Engineer: The target is a nucleotidyltransferase substrate binding protein from Paenibacillaceae.

Target sequence: MTFPIEKLKRLRYNEKQFSEALHSLSKAIGERNFNEYVRDATIQRFEYTYETAWKVLKSVLSFQGVELRHPREIFSEAFASGWIENPKHWEAMIEDRNLTTHTYKERTAQAVYAAICKEYYPELQRLQHAITKVIQEHVEPLDENRGKP

Starting minibinder: SRTARRIRREFRRGLDAVPRIVKAEIRAHGGRGVTLEEVLALFAQEQLKVMTAASRGLNRAGLRGLVPEFRREVKRRYAAQRREVVEAWREAR

A model of the two together, with the target as the first chain:
């Protein structure tokens, strides 16, 4: 099929999911009153945001004809293509996501929270800005009422 | 630099070709067989392929700092190129 309409729809859907997840995460990070509930909410929202981030990267690469399935391959290609700047930070996100799934140690949760706020959230913001800008500038739908005779 | 100039030339050549590639696909499928949404999806795909190829070249050359400049040029060309492919679609119907 020469017209990539289904891949475009998937990319737009994934971008929307990623942007909404990141917005939700930003609210938890912006909470002024630190406690274990705010920390745990931040970690949970990071996990979802991470999932949507690699899916949007997968879908933008797929839209360009590059089919990859494993997150590490996706991050390597995304770096090569200029979508992300710090592949080691993205690999660290994988490890921290795995740690929070089955380990409930207070010290581990505090370390992951700190990494989210200091390192991962800024990386996720940069990705969101890059992807949303491309979507808005290059894949927005036709304005059906603009300038028609 | 010489490397940046070469990458820029290849980028501009690719970007200039985008409307031609899309028009060729419109003609290959005839007017009634192609929706405007499909044409614009192909247009977006082809523009993104050009930008991604440039980004990869700049990255390999240690020139990642130039990527924003190239994205701005795609943005500057977008409206005129979009009008060109939309007009071609209208004429093929």
């Amino acid at each position: 099929m020469t017209f990539p309409i289904e891949k475009l729809k998937r990319l737009r859907y994934n971008e929307k999911q990623f942007s909404e997840a990141l917005h939700s995460l930003s609210k938890a990070i912006g909470e002024r009153n630190f406690n274990e509930y705010v920390r745990d909410a931040t970690i949970q929202r990071f996990e979802y945001t991470y999932e949507t981030a690699w899916k949007v990267l997968k879908s933008v690469l797929s839209f360009q004809g590059v089919e990859l399935r494993h997150p590490r391959e996706i991050f390597s290609e995304a770096f090569a293509s200029g979508w992300i700047e710090n592949p080691k930070h993205w690999e660290a996100m994988i490890e921290d996501r795995n740690l929070t799934t089955h380990t409930y140690k207070e010290r581990t949760a505090q370390a992951v929270y700190a990494a989210i706020c200091k390192e991962y959230y800024p990386e996720l913001q940069r990705l969101q800005h890059a992807i949303t800008k491309v979507i808005q500038e290059h894949v927005e739908p036709l304005d059906e009422n603009r300038g028609k005779p | 630099s010489r490397t940046a100039r070469r990458i820029r030339r290849e980028f501009r050549r690719g970007l200039d070709a985008v409307p031609r590639i899309v028009k060729a696909e419109i003609r290959a499928h005839g007017g009634r067989g192609v929706t405007l949404e499909e044409v614009l999806a192909l247009f977006a795909q082809e523009q993104l392929k050009v930008m991604t190829a440039a980004s990869r070249g700049l990255n390999r050359a240690g020139l990642r700092g130039l990527v924003p400049e190239f994205r701005r040029e795609v943005k500057r060309r977008y409206a005129a190129q979009r009008r060109e492919v939309v007009e071609a679609w209208r004429e093929a119907r």

Analyst: Every structure and binding outcome here is a computed prediction, not a measurement.

Engineer: The binder's Y78, in helix 3, lies against the target's E137 and H138. Does Y78R disrupt association?

Analyst: No, predicted association is promoted. Arginine keeps those contacts, adding a salt bridge to E137 and a hydrogen bond to H138. Positive charge probably suits this acidic patch. This candidate becomes the template.

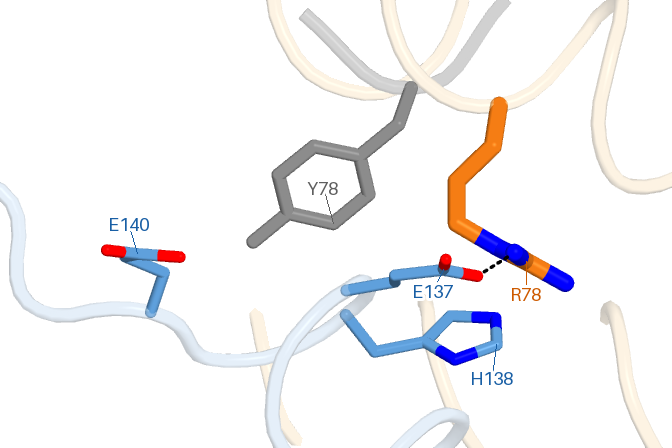
Y78R beside target E137, H138 and E140, with the old side chain gray, the new one orange and target residues blue. The close-ups each come from a single predicted structure, whose polar contacts are dashed; some don't hold up in repeat predictions, and the text doesn't count them.

Engineer: V74, also in helix 3, has no lasting target contact. Tell me if V74Y compromises binding.

Analyst: No, predicted binding is intact, at about the same level. Tyrosine hydrogen-bonds to H138, but binder R78 loses its bond there and K75 its salt bridge to E137, perhaps cancelling the gain. The template stays.

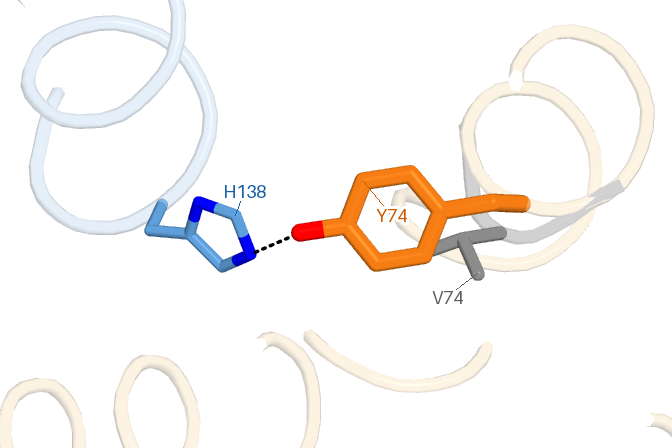
V74Y with target H138.

Engineer: E38, in helix 2, rests on target F3 and I5. Does E38G enhance binding?

Analyst: No, modelled binding is essentially unaltered. Glycine only grazes that patch, so the glutamate seems dispensable. It isn't carried forward.

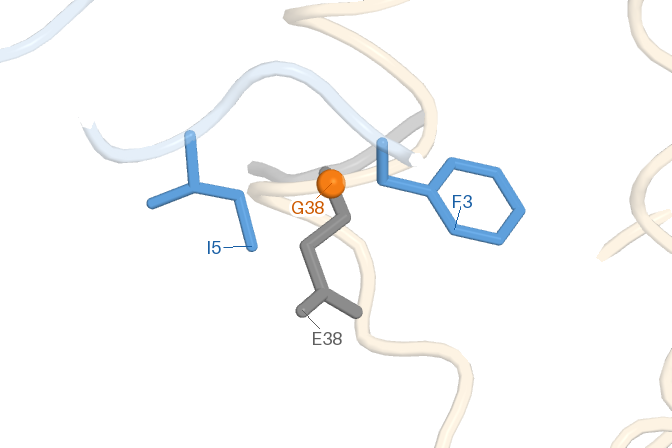
E38G with target F3 and I5.

Engineer: R90, late in helix 3, makes no steady contact. Does R90K disrupt association?

Analyst: No, predicted association is unaffected. Lysine keeps the charge and likewise stays off the target. The template is unchanged.

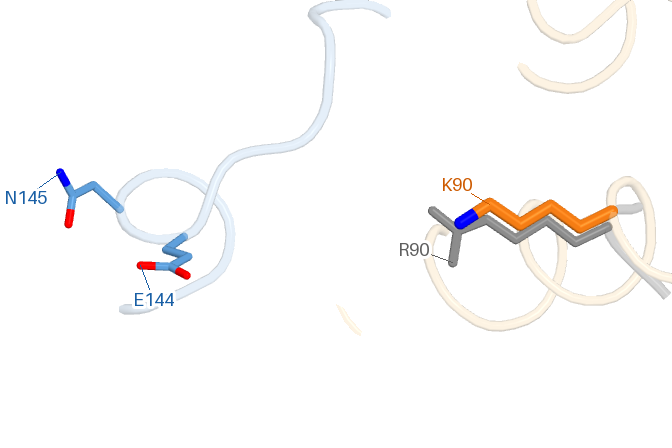
R90K with target E144 and N145.

Engineer: In helix 2, Q45 touches target P4 and F63, bonding to F63's backbone, while K49 grazes Q64 and N59 grazes F79 and A80. Tell me if Q45R, K49R and N59L, together with V74Y, compromise binding.

Analyst: They don't; they strengthen predicted binding, and this is the new template. R45 spans P4, F63 and Q64, R49 hydrogen-bonds to Q64's backbone, and L59 remains peripheral. Y74 bonds to H138 and E137's backbone. The arginines' reach may help, but no single substitution can take the credit.

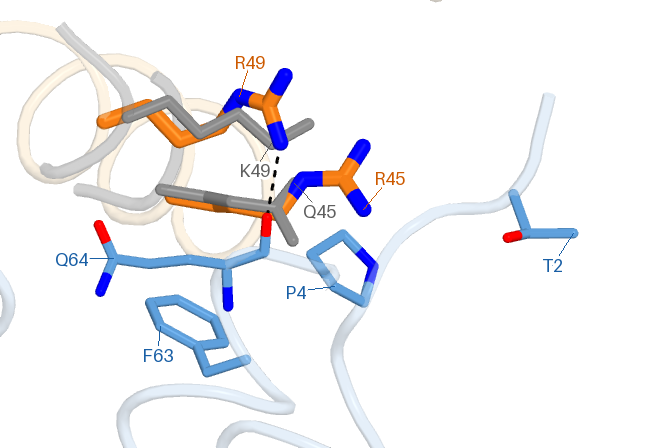
Q45R and K49R with target T2, P4, F63 and Q64.

Engineer: Binder A41 sits against P4 and I5, R45 and R49 meet at Q64, and K75 touches E137. Does combining A41Y, R45Y, R49Q and K75H enhance binding?

Analyst: No, it sharply reduces predicted binding, and no reliable bound arrangement emerges. Tyrosine may be too bulky for the alanine's space, though both arginines also disappear. The template stands.

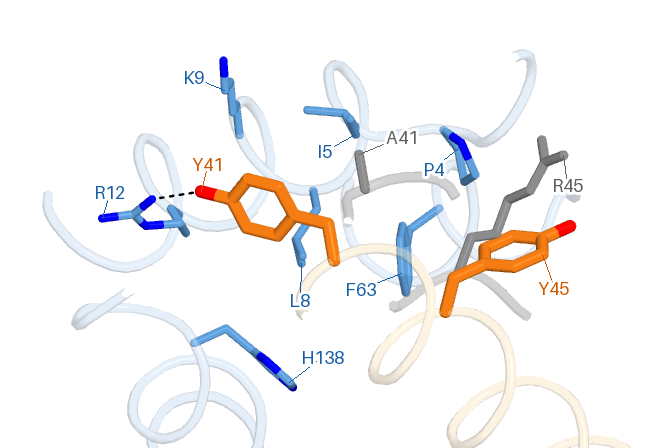
A41Y and R45Y with target P4, I5, L8, K9, R12, F63 and H138.

Engineer: E25, in helix 1, touches target M1 and F3. Does E25Q, with E38D, R45N and R49H at the helix 2 contacts already described, disrupt association?

Analyst: Yes, predicted association is severely disrupted, so none is kept. Q25 retains its contacts, but D38 loses I5. N45 bonds to F63's backbone yet misses Q64, which H49 only brushes. Shorter side chains plausibly loosen the hold on Q64.

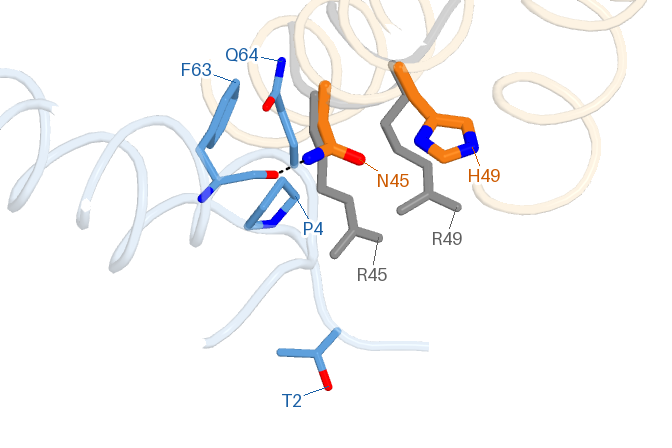
R45N and R49H with target T2, P4, F63 and Q64.

Engineer: Binder A44 nestles against F63 and V139, T52 hydrogen-bonds to Q64, Y74 engages E137 and H138, and R82 skims P141. Tell me if A44L, T52V, Y74L and R82I compromise binding.

Analyst: Yes, modelled binding is badly compromised. L44 trades V139 for H138, V52 shifts to S81, L74 loses contact, and I82 rests on P141. Removing hydroxyls sacrifices hydrogen bonds, and leucine may crowd position 44. The template remains.

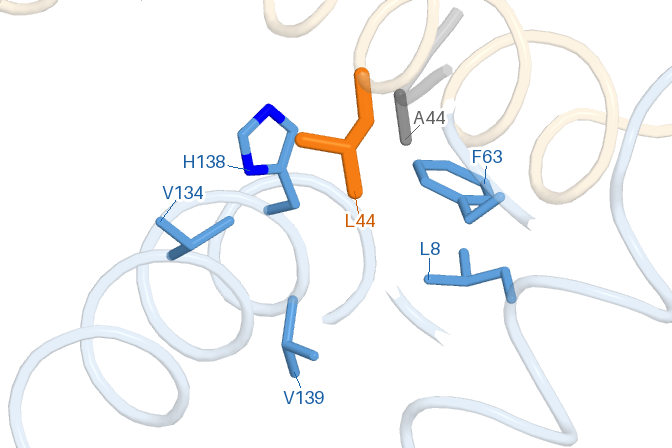
A44L with target L8, F63, V134, H138 and V139.

Engineer: Binder Q47 grazes H138, A53 has no steady partner, L59 skims F79 through G82, and K75 touches E137. Does the Q47R, A53P, L59N, K75R candidate enhance binding?

Analyst: No, it greatly reduces predicted binding and is dropped. R47 and N59 remain marginal, while R75 forms a salt bridge with E137 but nears the like-charged K133. The contacts explain little. P53 stays off the target but may distort helix 2, since proline lacks a backbone hydrogen-bond donor.

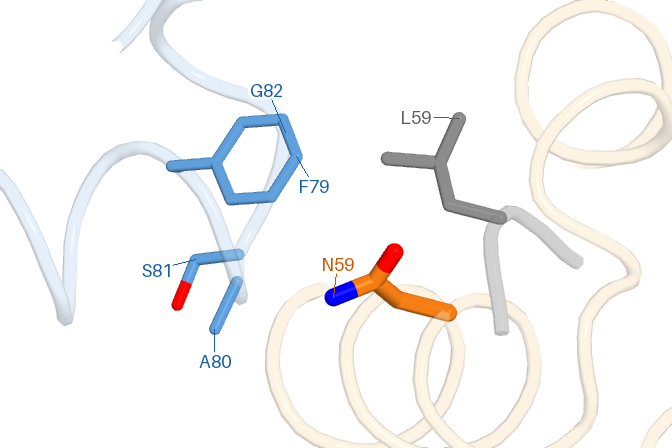
L59N with target F79, A80, S81 and G82.

Engineer: In this template, R78 hydrogen-bonds to the backbones of E137 and E140. Does R78A disrupt association?

Analyst: Yes, predicted association is weakened. Alanine makes no lasting contact, suggesting that this position needs reach and a hydrogen-bond donor. R78 stays.

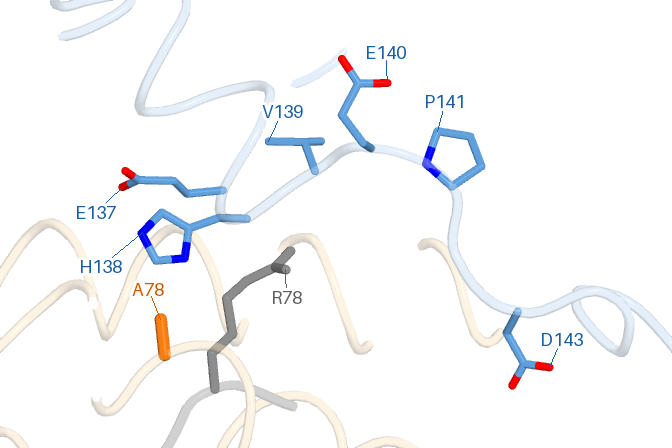
R78A with target E137, H138, V139, E140, P141 and D143.

Engineer: Binder R71 forms a salt bridge with E137 near K133, R83 has no steady contact, and A44 and Y74 sit as before. Tell me if A44I, R71Q, Y74R and R83Y compromise binding.

Analyst: Yes, predicted binding falls steeply, with no dependable placement on the target. Crowding at 44 is again possible, but so is the loss of R71's or Y74's interactions. The template holds.

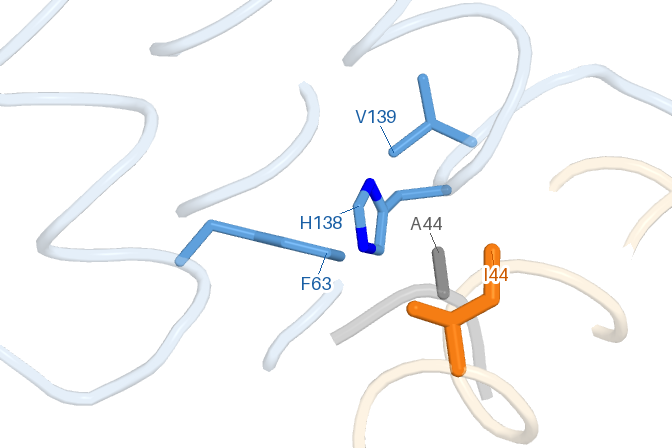
A44I with target F63, H138 and V139.

Engineer: R45 lies across P4, F63 and Q64. Does R45E alone enhance binding?

Analyst: No, it drastically reduces predicted binding, so R45 stays. Glutamate keeps P4 and F63 but misses Q64. Reach probably matters, and negative charge may be unwelcome near the backbone carbonyls at the end of that target helix.

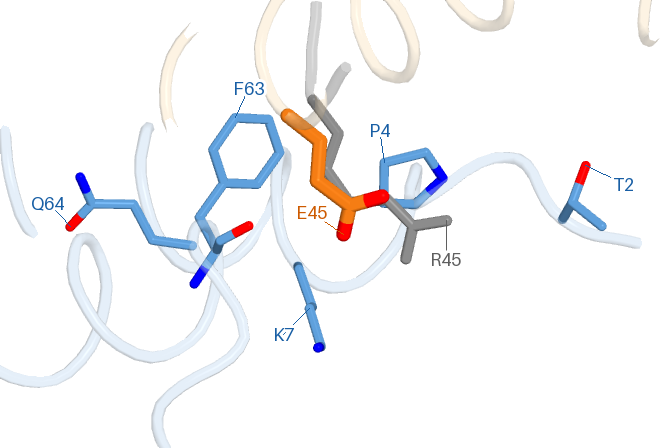
R45E with target T2, P4, K7, F63 and Q64.

Engineer: Binder M51 touches H138, V67 has no steady contact, Y74 bonds to E137 and H138, and R82 skims P141. Do M51F, V67T, Y74L and R82L disrupt association?

Analyst: Yes, modelled association is weaker, and the candidate is set aside. F51 moves to V134, while T67 and L74 stay clear. L82 reaches P141 and L142, which apparently cannot offset the losses around H138.

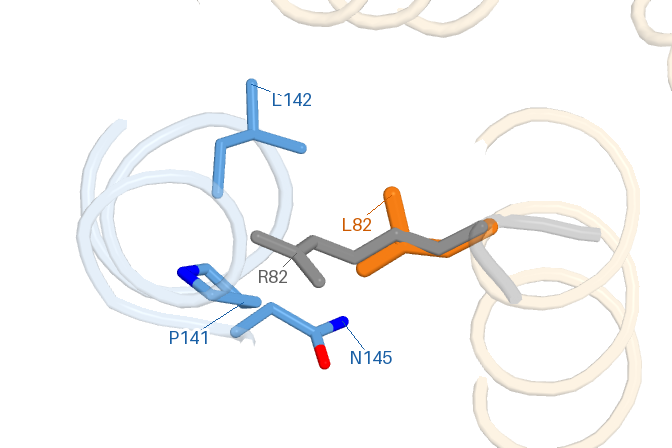
R82L with target P141, L142 and N145.

Engineer: Returning to R78 and its backbone bonds to E137 and E140, tell me if R78K compromises binding.

Analyst: No, predicted binding is intact. Lysine keeps the bond to E137, so a long, positive side chain seems sufficient. With no clear gain, the template keeps arginine.

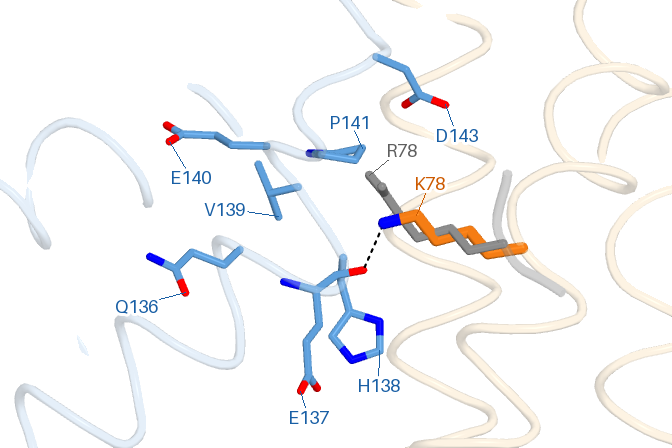
R78K with target Q136, E137, H138, V139, E140, P141 and D143.

Engineer: K75 leans on E137. Does K75H alone enhance binding?

Analyst: No, computed binding is about unaltered, and the template stays. Histidine keeps the contact and hydrogen-bonds to E137, so it is unlikely to explain the earlier collapse alongside A41Y, R45Y and R49Q by itself.

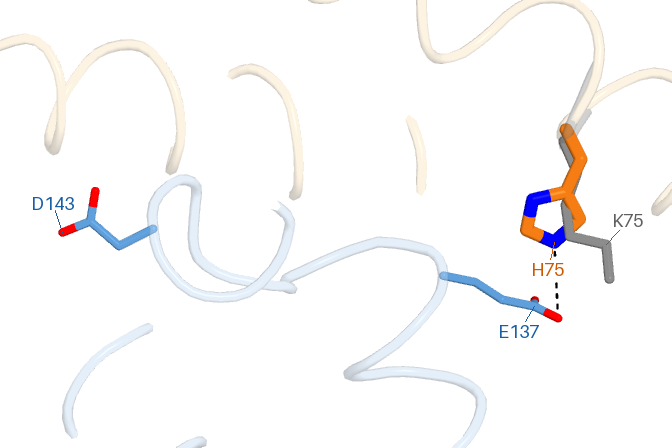
K75H with target E137 and D143.

Engineer: Which design is best overall?

Analyst: The template carrying Q45R, K49R, N59L, V74Y and Y78R, which is predicted to bind far better than the start.

Final sequence: SRTARRIRREFRRGLDAVPRIVKAEIRAHGGRGVTLEEVLALFAREQLRVMTAASRGLLRAGLRGLVPEFRREYKRRRAAQRREVVEAWREAR

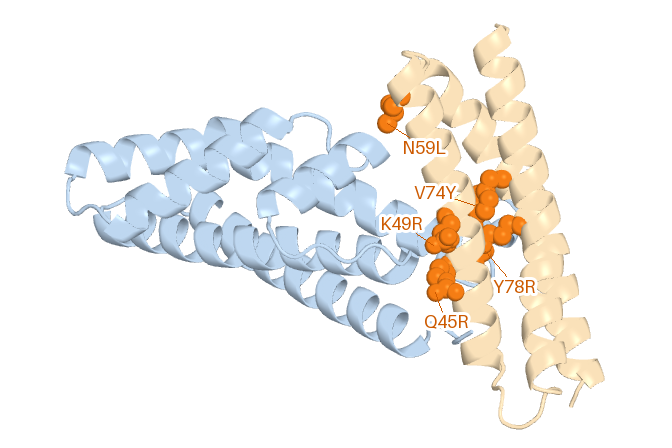
The final complex, with the target pale blue, the binder pale orange and side chains changed from the start as orange spheres.

Engineer: What does this target want from a binder?

Analyst: The predictions favor helix 2 covering the target's F3, P4, I5 and F63, using nonpolar A41, L42, A44 and L48, with R45, R49 and T52 meeting Q64. From helix 3, they favor hydrogen-bond donors around E137, H138 and E140, particularly arginine or lysine at 78. Y74 contributes bonds there, though it brought no gain alone. Positions 38, 75 and 90 tolerate the single substitutions tried.

The clearest things to avoid are glutamate at 45 and alanine at 78. Bulk at 41 or 44, proline at 53 and leucine at 74 also look unfavorable, but that evidence comes only from combined substitutions.